The binder covers a patch made of a helix, a neighboring loop, part of a strand and the C-terminal tail of its target, an SRPBCC domain-containing protein from Rhizobium. Exposed nonpolar side chains mingle here with aspartates and free backbone groups. All structures and outcomes below come from computer prediction, with nothing measured in the lab.

Target sequence: MTRISERMSAIAFDRSFKHPLEKVFAAFSQENKKAQWFTGSVDARVQERKVDCRTGGSEILDLRWASGTVTRFEARYHRVEEGARIVYSYDLFIDGALFSTSLADVAFKSDEQGTLVSFAETTAYFTDTDLGNMTDSRLHGTKAQYDMLAMLLDGKPVASQIDDCH

Starting minibinder, 78 residues: MVEKPAEEYLKFREVVKEIMEKGESDGVGKIIDEMFDAVKKGELSKDLSIYYRKALARVLEKYDKEKYEKYKDILLSQ

Computed backbone of the complex, before any changes:
Amino acid sequence: MTRISERMSAIAFDRSFKHPLEKVFAAFSQENKKAQWFTGSVDARVQERKVDCRTGGSEILDLRWASGTVTRFEARYHRVEEGARIVYSYDLFIDGALFSTSLADVAFKSDEQGTLVSFAETTAYFTDTDLGNMTDSRLHGTKAQYDMLAMLLDGKPVASQIDDCH
Amino acid sequence: MVEKPAEEYLKFREVVKEIMEKGESDGVGKIIDEMFDAVKKGELSKDLSIYYRKALARVLEKYDKEKYEKYKDILLSQ
């Protein structure tokens, strides 16, 4: 019998952005901006997206990948403190099956270089897959999304713009 | 518009597009070498490189299994 603490993980990191707090926060809170960095890759198609980033709001991101796999992100915003903090929980489904449930806490602070974002997330997985590999994969994936956010804030092309060069 | 920092992303996107639309995967070896070189030079973050390589692996697994088997270890390495 696997103990619950052995099927849960935590990831956390700090990330500095060379941009004003209001701009960085808006990239999390406005659907049209979040859609540019919180999305799939060049091999994914968005099937449904909704971002209602407010206390009591929700978010959906449903993606079909080149493999044919469908992932669905379903979130509920428990607290949105403008310019300060976003606390949300979400389920991740893979091909309709609940894969994980997470609680995330994102804090924003102005500093001399721009904005410091402090991210923390704990996750319960509903699979017997290697927890260490899943934790590392989630960490790297989240950091890559934050790198895409940095590119967006710098005015550079990001993954969500697959059709820009048609 | 930031044209020079965007070149590696655009090259990657074109390689994926050629595979998905035409089944042509000849550019895979070159783009892998360029991504690792860009990481070494500090022009591409390691996390973004991993993200792009995973996408390339998913595309190859569907559209060119032979090349997937050839490159999967380097594509999925962290």

The binder's first helix lies against target V42, in the loop, and P157 to I162, in the tail. Its third helix runs from target H140 and D147, in the helix, across the loop to W65, in the strand. Each mutant is made from the best design so far and compared with it.

Y9H with K54E is expected to leave binding about unchanged. In the binder's first helix, Y9 touches target V42, V158 and A159 and hydrogen bonds to the A159 backbone, whereas histidine rests against M151 and A159. In the third helix, K54 gives up its hydrogen bond to target S137, and glutamate finds no steady partner. Neither bond seems essential, although the mutations could offset each other. The starting design stays.

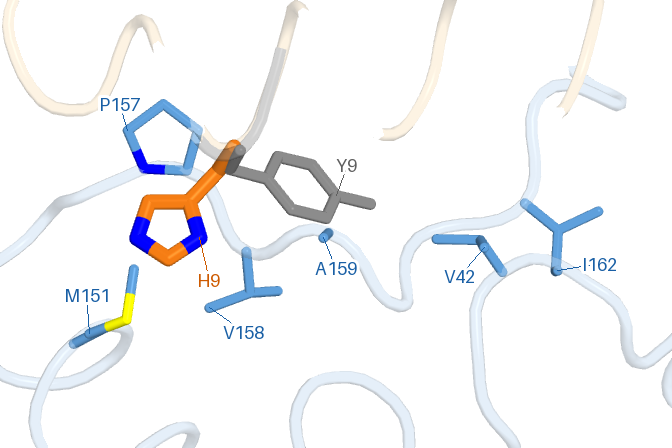
Y9H near target V42, M151 and A159, with the old side chain gray, the new one orange and target residues blue. Throughout, dashed lines are the polar contacts of just the one model drawn; the description keeps to bonds found in a majority of the models.

The Y9F and L48V mutant is predicted to perform worse than the best design so far. Phenylalanine keeps target V158 and A159 but loses V42 and the hydrogen bond. In the third helix, position 48 moves from target D147 to A144 and M148. Binder I50 and K54 also let go of target H140 and S137, so the cost may be spread across the interface.

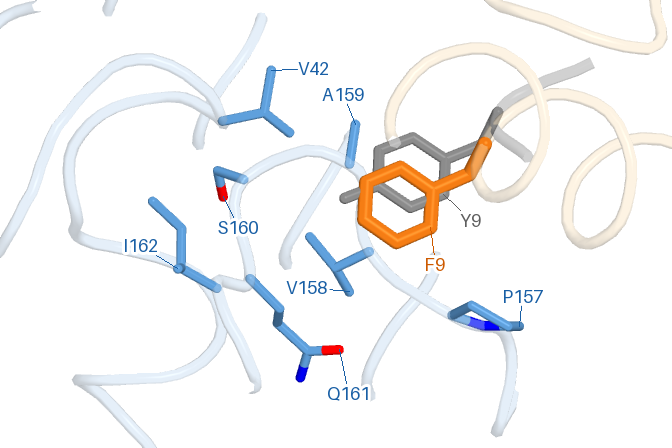
Y9F beside target V42, V158 and A159.

V2T with L48H greatly destabilizes the modelled complex, leaving no reliable pose. V2, at the start of the first helix, only grazes target D154, while L48 lies against D147. A polar ring may fit poorly in place of the leucine, but this pair cannot separate the two effects.

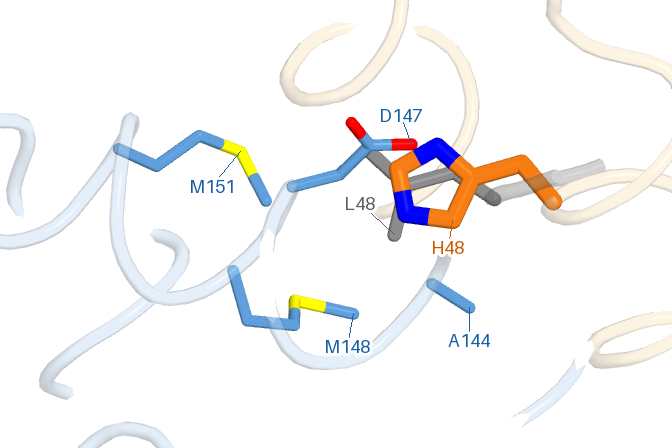
L48H near target A144, D147, M148 and M151.

For predicted binding, R13Y is a large step backward. R13, in the first helix, lies along target V42 and I162, and with tyrosine the binder can no longer be placed with confidence. A rigid ring may be unable to follow the path of the flexible arginine.

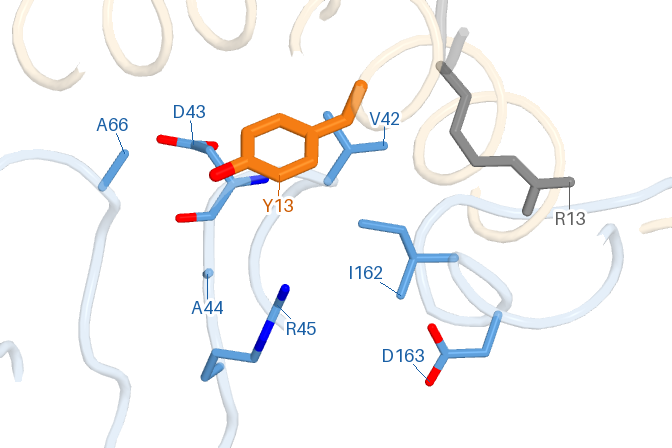
R13Y near target V42 and I162, laid onto the earlier pose.

R58L with V59E pushes predicted binding sharply downward, and no trustworthy arrangement emerges. In the third helix, R58 forms a salt bridge with target D43 and leans on W65, while V59 also touches D43. The mutations remove a positive charge and add a negative one beside this aspartate, plausibly turning attraction into repulsion.

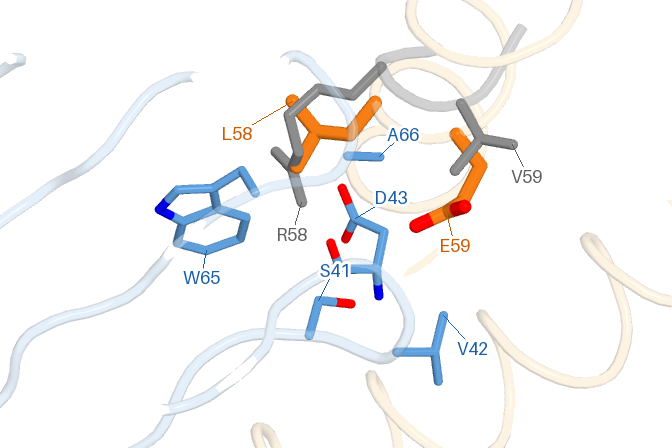
R58L and V59E near target D43 and W65, laid onto the earlier pose.

M1Q with K54T makes for a much worse binder in the prediction, with its position on the target uncertain. The N-terminal M1 has no steady contact to lose. Binder K54 bonds to target S137, but that bond was lost at no net cost in the mutant carrying K54E. The contacts do not explain this result.

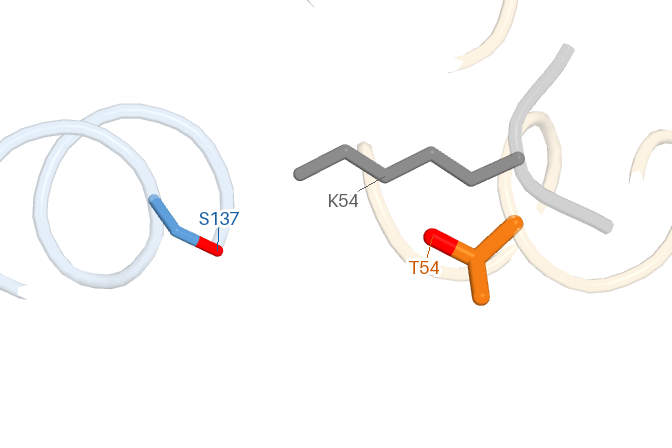
K54T near target S137, laid onto the earlier pose.

D47I is expected to weaken binding. D47, early in the third helix, hydrogen bonds to target H140 and touches K143 and A144, but sits near the like charge of D147. Isoleucine removes that charge and keeps K143 and A144, yet cannot bond to H140, and binder K54 loses S137 as well. The lost polar contacts appear to outweigh any relief from repulsion.

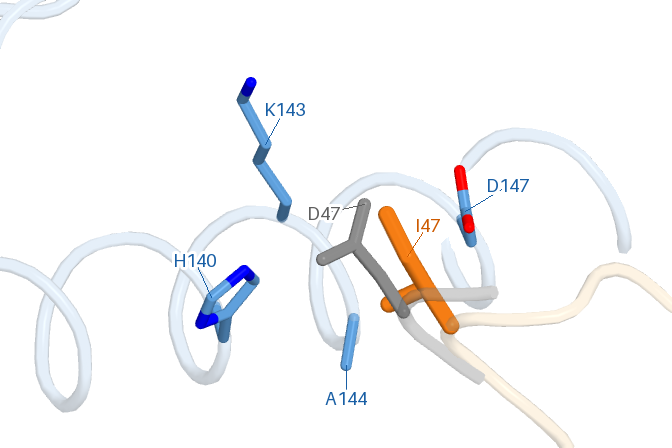
D47I among target H140, K143, A144 and D147.

The R13N and L48V mutant performs worse than the best design so far in the modelling. Asparagine retains target V42 but not I162, and valine stays against D147. Binder Y51 shifts a backbone hydrogen bond from target G40 to S41, binder R58 gains a bond to S41, and binder Y9 leaves V42. Shorter side chains may cover the surface less well, though neither mutation can be singled out.

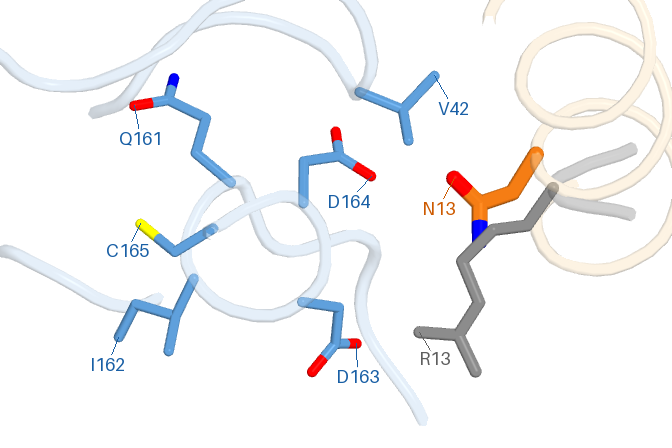
R13N near target V42 and I162.

With M1L and R58M, the computed complex is strongly destabilized and has no dependable pose. M1 holds nothing steadily, so the likelier cause is the loss of binder R58. Methionine has much of arginine's length but no charge to pair with target D43.

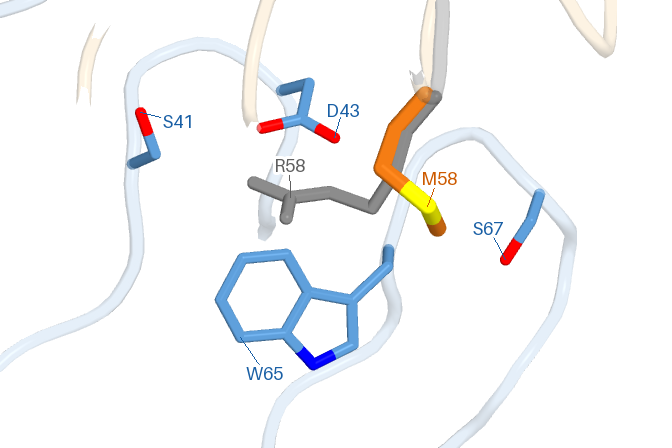
R58M near target D43 and W65, laid onto the earlier pose.

In terms of predicted binding, Y9F with K62H is a step backward. Phenylalanine touches target V42 and A159 but loses V158 and the hydrogen bond. K62, late in the third helix, bonds to the backbone of target A66, whereas histidine merely rests against A66 and S67. Both mutants carrying Y9F fare worse, but each has another mutation, and the mutant with Y9H holds level without the A159 bond.

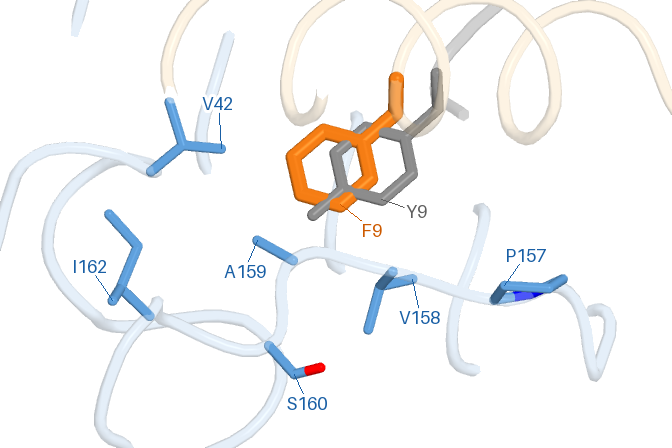
Y9F beside target V42, P157 and A159.

D47S drives predicted binding far upward and becomes the best design so far. Serine keeps the hydrogen bond to target H140 and the contacts with K143 and A144, while removing the negative charge near D147. Binder K46 now touches H140, and binder Y51 and Q78 gain hydrogen bonds to target Q145 and N133, respectively. Since isoleucine was also neutral, the benefit probably comes from shedding the charge while staying small and able to bond.

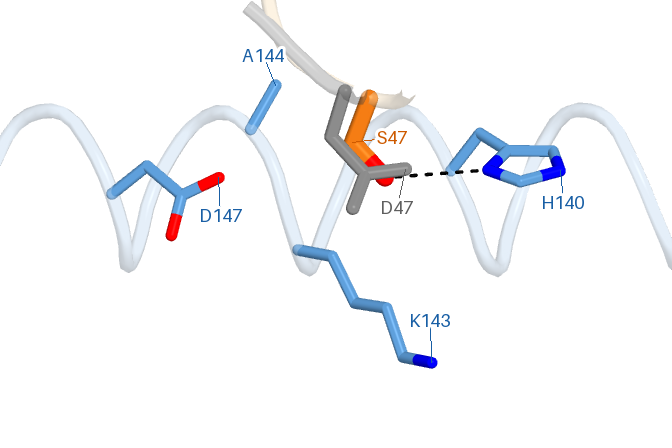
D47S among target H140, K143, A144 and D147.

Adding V2T and P5A makes for a better predicted binder, and both are carried forward. Neither V2 nor P5 has a steady contact in the D47S design. Threonine now nestles against target A150, M151 and D154 and hydrogen bonds to D154, while alanine just brushes M151. The new hydroxyl may anchor the helix end, and removing proline may help the helix form, so the credit cannot be divided. The result also points to L48H as the likelier problem in the earlier mutant with V2T.

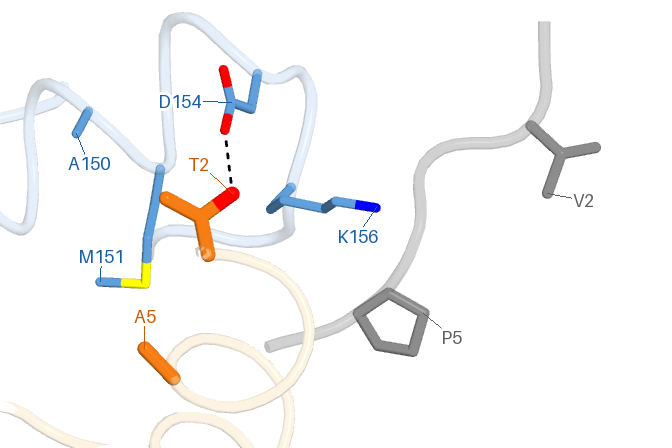
V2T and P5A near target A150, M151 and D154, with the old binder laid onto the new pose.

Q78Y is expected to leave binding much as it is, and is not kept. The binder's last residue now only skims target N133 and H140, and tyrosine lies more fully against D136, S137 and H140. Extra contact from a potentially mobile chain end seems to add little.

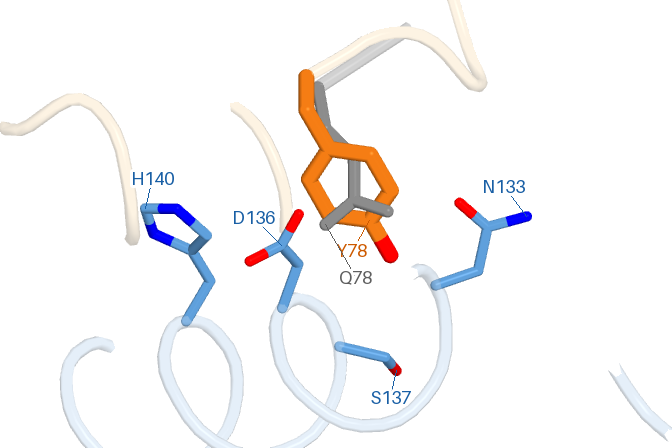
Q78Y beside target D136, S137 and H140.

The L48R mutant is predicted to perform far worse than the best design so far. Binder L48 by now sits against target A144, D147 and M148. Arginine keeps those neighbors and adds a hydrogen bond to the A144 backbone, so the contacts alone do not explain the drop. It forms no salt bridge with D147, and burying its charge in a partly nonpolar site may be costly.

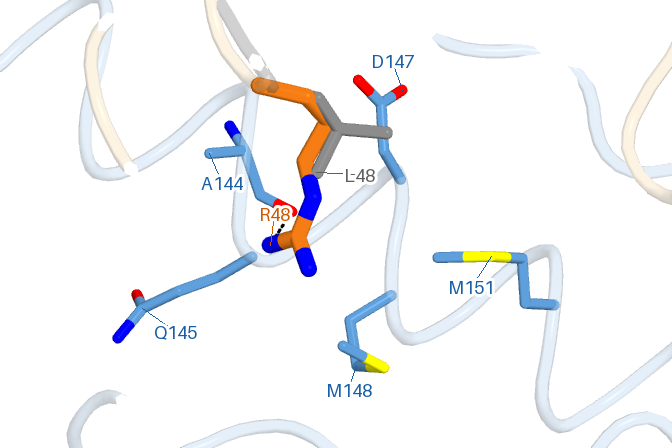
L48R against target A144, D147 and M148.

F12L with M20R, both in the first helix, stabilizes the modelled complex, and the pair is carried forward. Leucine touches target V42 just as phenylalanine does. M20 lies against target D43, whereas arginine reaches loosely toward I162, D164 and H166. A positive charge may suit these acidic surroundings, or leucine may fit better, but no salt bridge appears and neither mutation is tested alone.

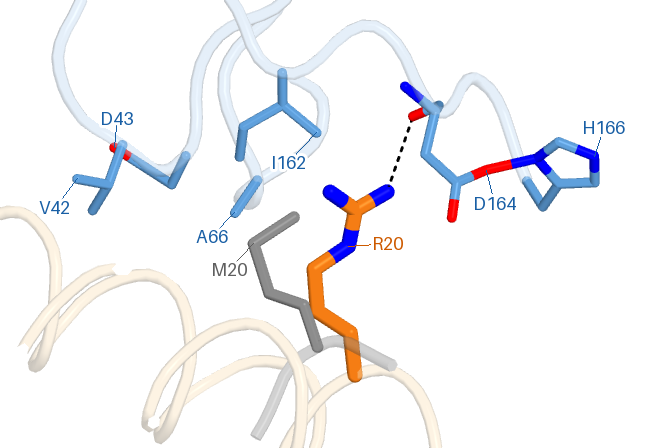
M20R near target D43, I162, D164 and H166.

R13V with Y51N is a large step backward for predicted binding, leaving the pose unresolved. Binder R13 touches target V42. Y51, in the third helix, spans the target's loop and helix, lying against S41 and A144 and hydrogen bonding to Q145 and the backbone of T39 and S41. Asparagine is probably too short to bridge them, although the change at 13 may also contribute.

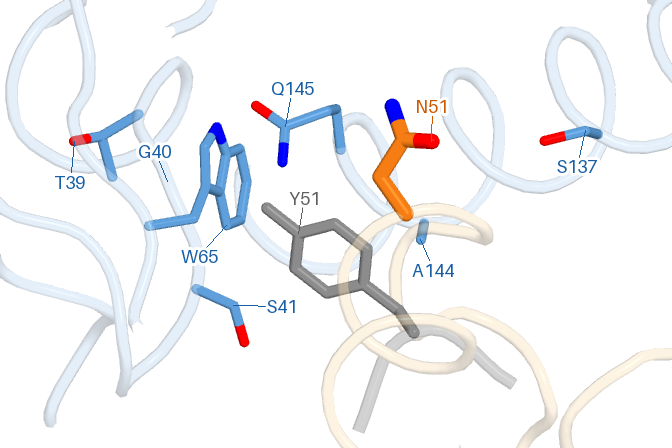
Y51N near target T39, S41, A144 and Q145, laid onto the earlier pose.

L48N sends predicted binding steeply downward, with no convincing placement of the binder. Asparagine is close to leucine in size, but offers a polar amide where leucine meets target A144, D147 and M148. Together with the histidine, arginine and valine mutants, this suggests that the site needs both leucine's nonpolar character and its reach.

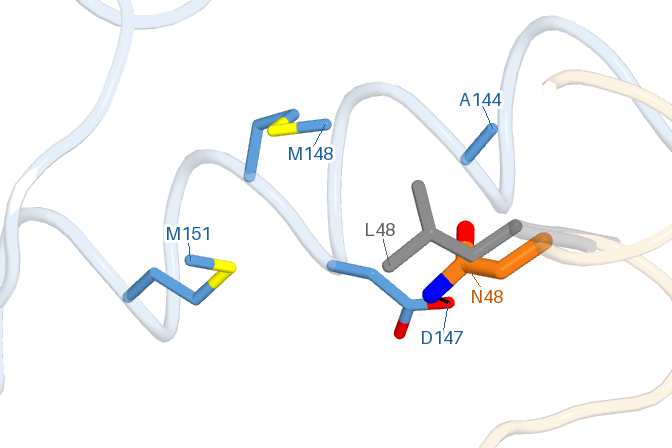
L48N near target A144, D147 and M148.

A55M with V59W, both in the third helix, makes for a worse binder in the prediction. A55 barely reaches the target loop, while methionine presses against S41 and V42. Tryptophan adds V42 and A66 to valine's contact with D43. Binder A6, Y51 and K62 gain contacts too, but binder Y9 loses target V42 and M148, and L12 loses V42. The bulkier pair seems to crowd the first helix away from V42.

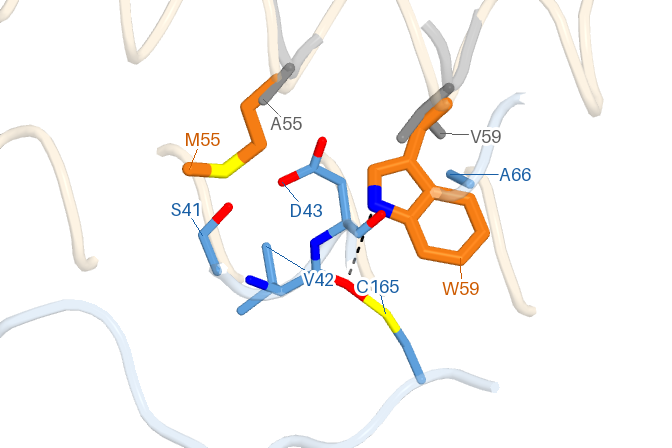
A55M and V59W against target S41, V42, D43 and A66.

The best design overall carries V2T, P5A, F12L, M20R and D47S. It is predicted to bind far better than the start, with a confidently modelled interface.

Final sequence: MTEKAAEEYLKLREVVKEIREKGESDGVGKIIDEMFDAVKKGELSKSLSIYYRKALARVLEKYDKEKYEKYKDILLSQ

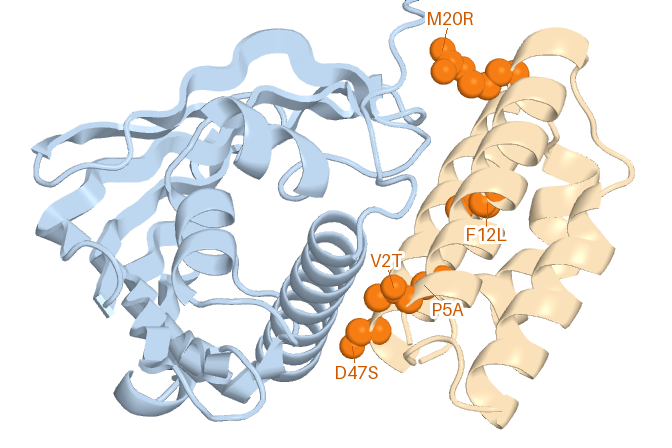
The final complex, with the target pale blue, the binder pale orange and side chains that differ from the start as orange spheres.

The predictions favor a binder whose first helix surrounds target V42 with Y9, L12, R13 and V16, and whose third helix grips the target's helix and loop. That grip calls for a small, neutral hydrogen-bonding residue at 47 beside target H140, leucine at 48 against A144 and M148, tyrosine at 51 reaching Q145 and the loop backbone, and arginine at 58 paired with D43. Binder S45 adds a hydrogen bond to target D147. Threonine at 2, bonded to target D154, is favored together with alanine at 5, as is arginine at 20 together with leucine at 12.

The predictions disfavor an acidic or bulky nonpolar residue at 47, polar or charged residues at 48, tyrosine at 13, loss of the positive charge near target D43, and added bulk at 55 and 59 together. On this surface, suitable size and polarity appear to matter more than simply adding contacts.